# Antibody variants against a Rhodovulum HPt domain-containing protein

The target, from a Rhodovulum HPt domain-containing protein: MFVDLGEARAEGLIEMSVGRIEELLARLAIAAEDGRPETCAGLAREIRAVSDMIGLLSLSWAARGVERAALSRDPVALAATRDRLRRMALRSFRLTEELRHRSG

The starting antibody Fv: VH: QVQLVQSGAEVKKPGSSVKVSCKASGYTIEYLAISWVRQAPGQGLEYLGYIRILIDYTNYNEKFKGRVTITADKSTSTAYMELSSLRSEDTAVYYCARIFYTSDGGPALDVWGQGTMVTVSS VL: DVVMTQSPLSLPVTLGQPASISCRSSQSVDDSNGNTNLNWFQQRPGQSPRRLIYKVSNRLSGVPDRFSGSGSGTDFTLKISRVEAEDVGVYYCMQMATTIPTFGQGTKLEIK

Antibody residues are labelled VH or VL and numbered sequentially along each chain; residues without a chain label belong to the target. All structures and effects described here are computational predictions, untested by experiment.

## The site

The antibody sat on a helical surface that mixed hydrophobic and charged side chains. In CDR-H2, VH L54 and VH I55 covered a patch formed by A89, L90 and F93, while VH R52 made a salt bridge with E22. In CDR-H1, VH Y31 lay against L25, A26 and R86, and VH E30 paired with R86. CDR-H3 reached M16, G19 and E23, and CDR-L1 touched G12.

Each variant was built on the best design so far, called the incumbent, and compared with it.

## VH T102S

VH T102S left predicted binding about the same. The mutation removed a methyl group from a CDR-H3 position where neither threonine nor serine held a steady contact. Elsewhere, VL S32 settled against R9 and G12 without evident benefit. The starting design remained the incumbent.

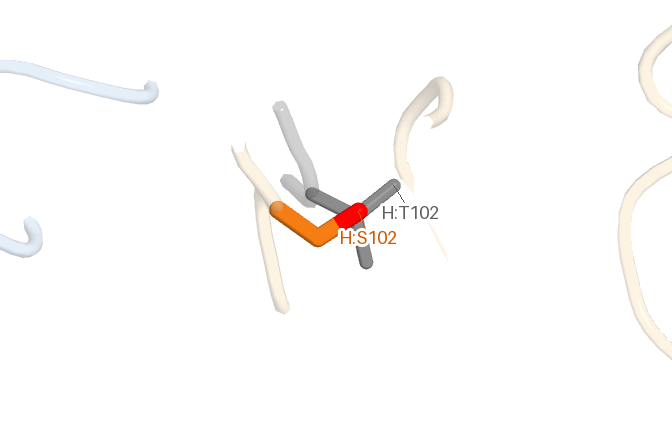
VH T102S, with the old side chain in gray and the new in orange; target residues, blue in the close-ups, are too distant to appear here. Only one of the repeated predictions is pictured each time, with dashes for its possible hydrogen bonds; some don't hold up in repeat predictions, and the text doesn't count them.

## VH Y57K

The VH Y57K variant was predicted to bind better and became the incumbent. The CDR-H2 tyrosine had rested against E97, whereas lysine only grazed it, so closer packing did not explain the gain. A positive charge may suit the neighbouring glutamate, but removing an awkwardly placed ring could also account for the result.

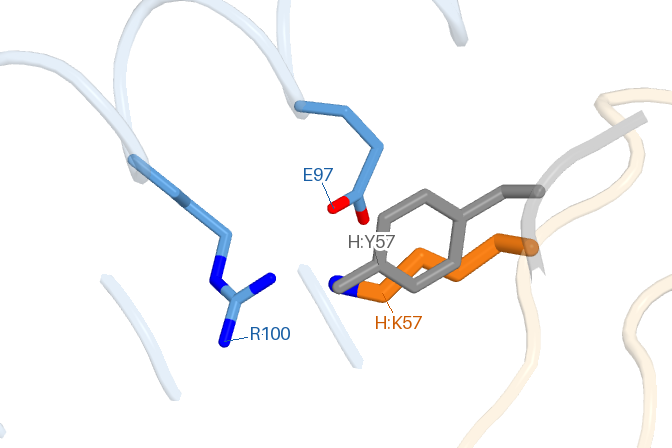
VH Y57K beside target E97 and R100.

## VH L54F/VL N35Y

Together, VH L54F/VL N35Y improved predicted binding, and both mutations were carried forward. VH F54 kept the leucine's contacts with A89, L90 and F93 and extended to E22 and R86. VL position 35, in CDR-L1, had no stable contact before or after, although nearby VL N33 gained one with M16.

A larger aromatic side chain plausibly filled the space between the helices more completely. The two mutations arrived together, however, so this comparison could not separate their effects.

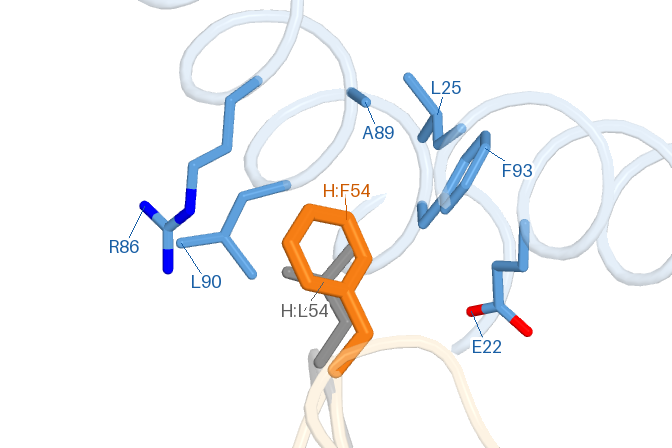
VH L54F among target E22, L25, R86, A89, L90 and F93.

## VH S103A

With VH S103A, the antibody was predicted to bind about as well as before, and the incumbent stayed. The CDR-H3 serine had only brushed R20, and alanine made no lasting contact. The hydroxyl apparently contributed little.

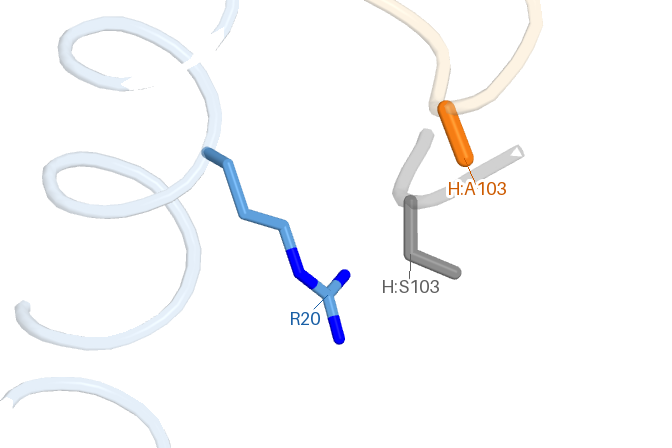
VH S103A near target R20.

## VH R52Y/VL S32R

VH R52Y/VL S32R was predicted to bind far worse and was dropped. In the incumbent, VH R52 formed salt bridges with E22 and E97, while VL S32 lay against G12 and made a backbone hydrogen bond with R9. The variant could not be placed reliably on the target, leaving its contacts unknown.

Tyrosine could not have supplied the arginine's charge, and a long, positive side chain at VL 32 may have crowded the helix or repelled R9. Either mutation, or both, could have caused the loss.

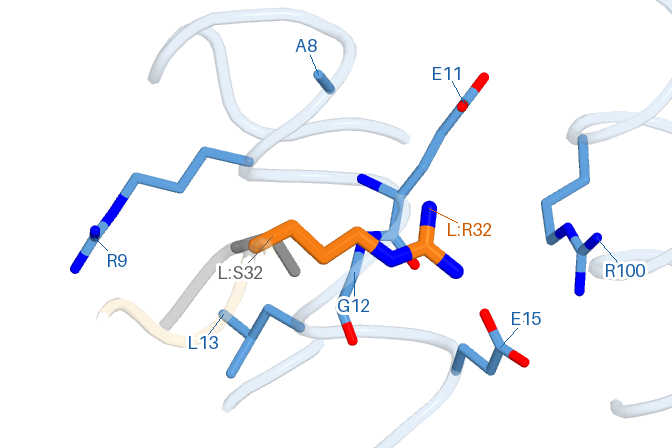
VL S32R, with the variant superposed on the earlier design's pose, near target A8, R9, E11, G12, L13, E15 and R100.

## VH K57T

Predicted binding was essentially unchanged by VH K57T, and lysine was retained. In the incumbent, that lysine now lay against E97 and H101 and hydrogen-bonded to the latter; threonine kept only a glancing contact with E97. Since a small, neutral residue did about as well, the earlier gain here may have owed more to losing tyrosine than to adding charge.

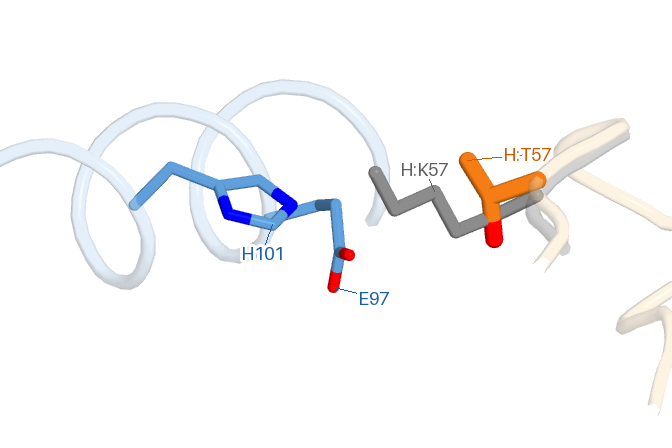
VH K57T beside target E97 and H101.

## VH F54T

VH F54T made predicted binding far worse, so the incumbent stood. Threonine hydrogen-bonded to E22 and still met F93, but gave up the ring's packing against R86, A89 and L90. The contacts of VH K57 with E97 and VL S32 with G12 also disappeared. A hydrogen bond, which must compete with water, was probably poor compensation for uncovering a hydrophobic patch.

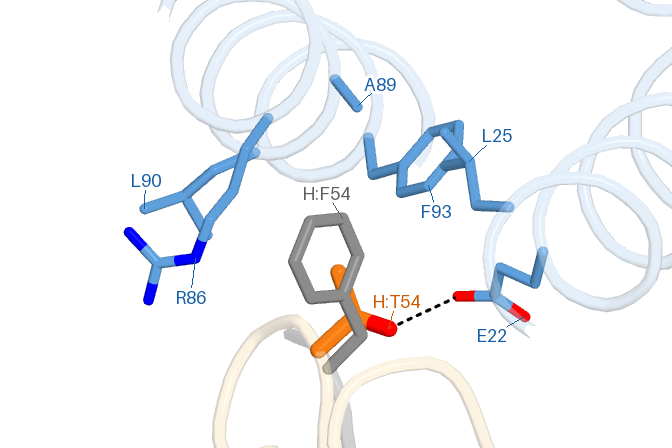
VH F54T among target E22, L25, R86, A89, L90 and F93.

## VH Y31W

The variant carrying VH Y31W was predicted to bind far worse and was set aside. The CDR-H1 tyrosine had fitted against L25 and A26, but no dependable bound structure emerged with tryptophan. The wider indole may have been too bulky, or the tyrosine hydroxyl may have mattered. Even an exchange between aromatic residues can be a large change in shape.

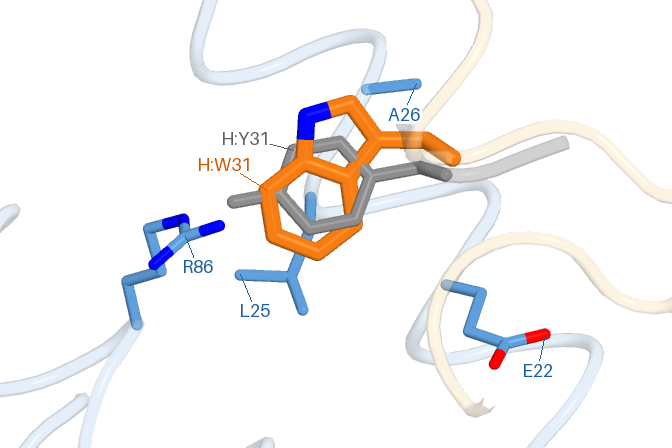
VH Y31W with target E22, L25, A26 and R86.

## VH F54M

For VH F54M, the prediction was worse binding, and phenylalanine stayed. Methionine preserved the contacts with R86, A89, L90 and F93 but no longer reached E22, and VL S32 lost its contact with G12.

The penalty was smaller than with threonine. This suggested that hydrophobic bulk did part of the work here, and that a broad, rigid ring fitted better than a flexible chain.

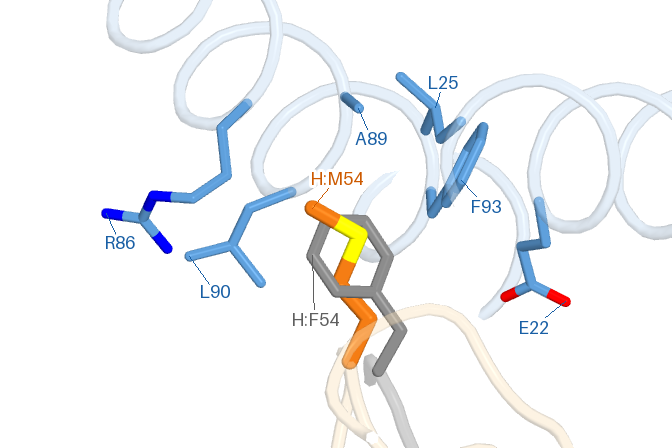
VH F54M among target E22, L25, R86, A89, L90 and F93.

## VH Y101V

VH Y101V was predicted to bind worse and was not kept. The CDR-H3 tyrosine had lain over G19, whereas valine found no steady partner. VH S103 picked up M16, but packing was lost between VH F54 and E22, VH K57 and E97, and VH F100 and E23.

Glycine leaves a shallow opening on a helix that a flat ring can cover. Valine was probably too short to reach it, and the scattered losses suggested that the wider interface shifted.

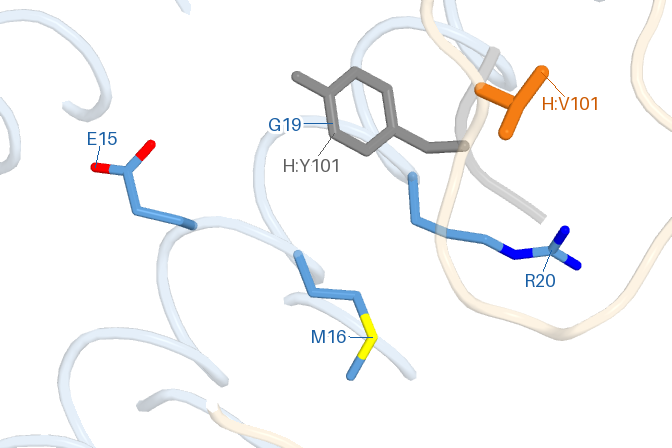
VH Y101V with target E15, M16, G19 and R20.

## VH T28P

Introducing VH T28P gave better predicted binding and a new incumbent. Threonine at this CDR-H1 position had made no consistent contact, while proline nestled against A26 and I30. Its compact, nonpolar ring likely suited those hydrophobic side chains. Proline also restricts the backbone and may have helped hold the loop in its bound shape.

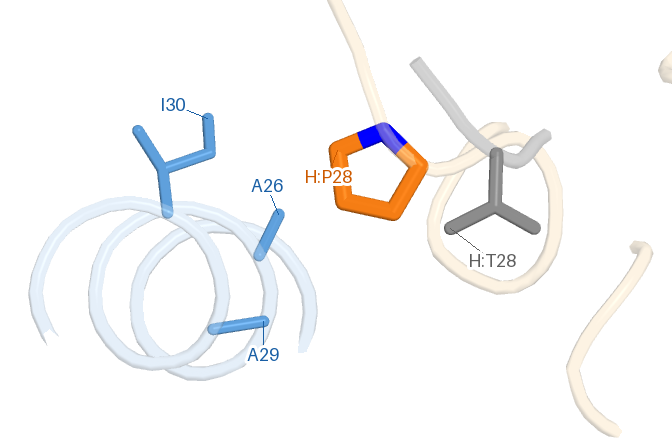
VH T28P beside target A26, A29 and I30.

## VH T102S/VL S32P

The double variant VH T102S/VL S32P was predicted to bind better, and both mutations entered the incumbent. VL S32 had only skimmed A8, R9 and G12; proline sat against G12, L13 and M16. VH S102 lightly touched R20, where threonine had held no steady contact. Elsewhere, VH Y50 gained a hydrogen bond to E15, VH Y101 a backbone hydrogen bond to R20, and VL D31 a contact with M16.

Because VH T102S alone had made little difference, proline on this nonpolar stretch of helix was the likelier cause. That earlier comparison used a different background, so a joint effect remained possible.

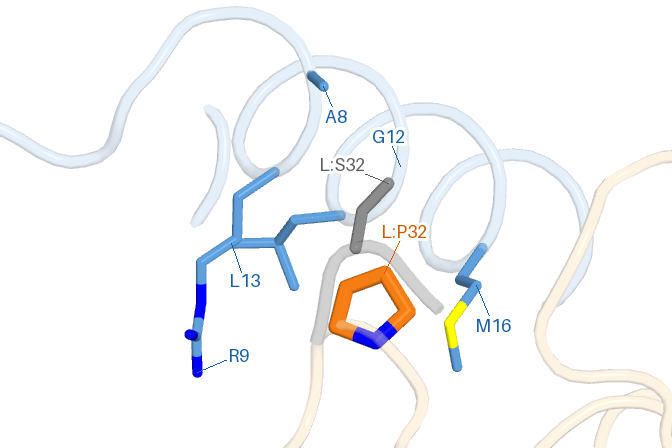
VL S32P with target A8, R9, G12, L13 and M16.

## VH G106D

VH G106D was predicted to bind neither better nor worse, leaving the incumbent in place. Glycine and aspartate both made only marginal contact with M16, and a new backbone hydrogen bond from VL P32 to R9 brought no clear advantage. This CDR-H3 position seemed to have room for a charged side chain but little use for one.

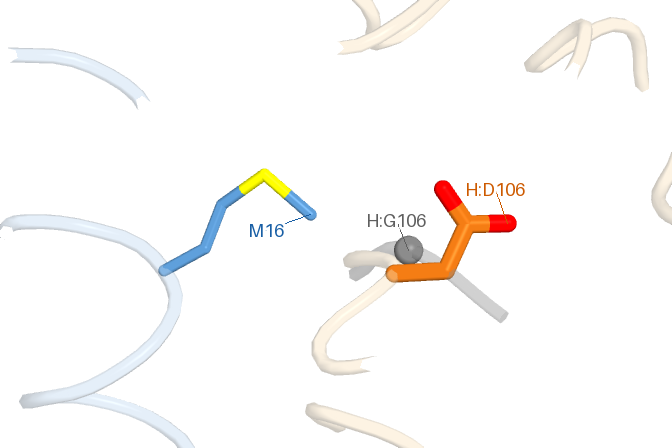
VH G106D near target M16.

## VH Y50R/VH R52Y

Predicted binding held level with VH Y50R/VH R52Y, and neither mutation was adopted. At VH 50, a hydrogen bond to E15 became a salt bridge. At VH 52, the arginine's packing against V18 and salt bridge with E22 gave way to a faint contact with E15. VH I55 also lost F93, while VH Y27 packed against E23, VH R98 formed a salt bridge with E23, and VL P32 made a backbone hydrogen bond to R9.

The new charge pairs may have offset the lost one. VH R52Y was therefore tolerable in this setting, although that did not establish which mutation had harmed VH R52Y/VL S32R.

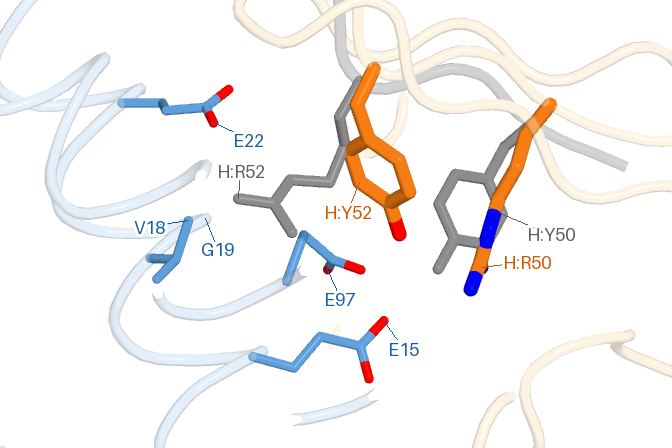
VH Y50R/VH R52Y with target E15, V18, G19, E22 and E97.

## VH Y27N/VL N33Q

VH Y27N/VL N33Q produced no appreciable change in predicted binding, and the incumbent was kept. VH Y27 had hydrogen-bonded to E23 and rested on A26, whereas asparagine only grazed E23, A26 and I30. In CDR-L1, the longer glutamine turned slight contacts with L13 and M16 into closer packing. The VH R98 salt bridge to E23 and the VL P32 backbone hydrogen bond to R9 appeared again. Gains and losses may have cancelled, or neither mutation may have mattered much.

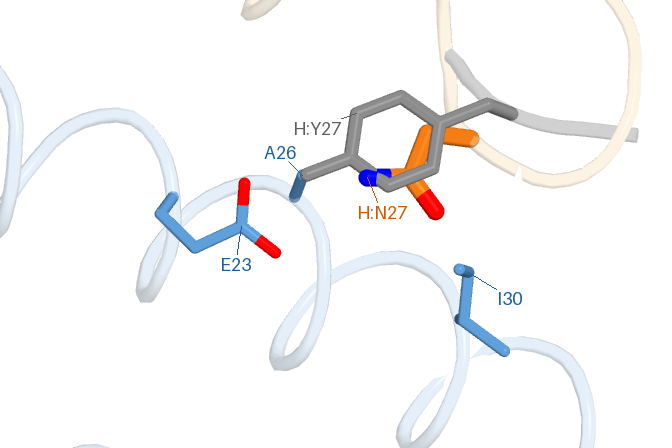
VH Y27N beside target E23, A26 and I30.

## The resulting design

The best design overall carried VH T28P/L54F/Y57K/T102S and VL S32P/N35Y. It was predicted to bind far better than the start, with a confidently modelled interface.

Its sequence: VH: QVQLVQSGAEVKKPGSSVKVSCKASGYPIEYLAISWVRQAPGQGLEYLGYIRIFIDKTNYNEKFKGRVTITADKSTSTAYMELSSLRSEDTAVYYCARIFYSSDGGPALDVWGQGTMVTVSS VL: DVVMTQSPLSLPVTLGQPASISCRSSQSVDDPNGYTNLNWFQQRPGQSPRRLIYKVSNRLSGVPDRFSGSGSGTDFTLKISRVEAEDVGVYYCMQMATTIPTFGQGTKLEIK

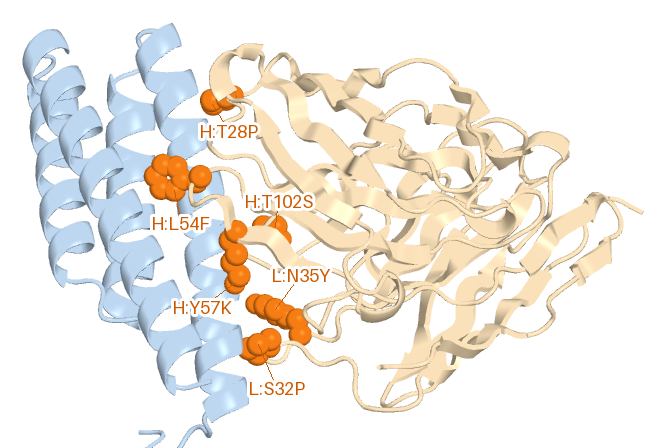
The final complex, with the target in pale blue, the antibody in pale orange and the side chains that differ from the start as orange spheres.

## What this target wanted from a binder

The predictions favored well-fitted aromatic residues at the core: phenylalanine at VH 54 against A89, L90 and F93, tyrosine at VH 31 against L25 and A26, and tyrosine at VH 101 over G19. Toward the edges they favored compact, nonpolar rings, with proline at VH 28 against A26 and I30 and, less certainly, at VL 32 against G12, L13 and M16.

Around this core, positive CDR-H2 residues met the acidic E15, E22 and E97, and VH E30 paired with R86. The CDR-H2 charges allowed some latitude, since VH 57 accepted threonine and the arginine at VH 52 could trade places with the tyrosine at VH 50.

The predictions argued against threonine or methionine at VH 54, valine at VH 101, tryptophan at VH 31, tyrosine at VH 57, and the combination VH R52Y/VL S32R. Single mutations at the loosely engaged VH 102, VH 103 and VH 106 offered no clear predicted gain.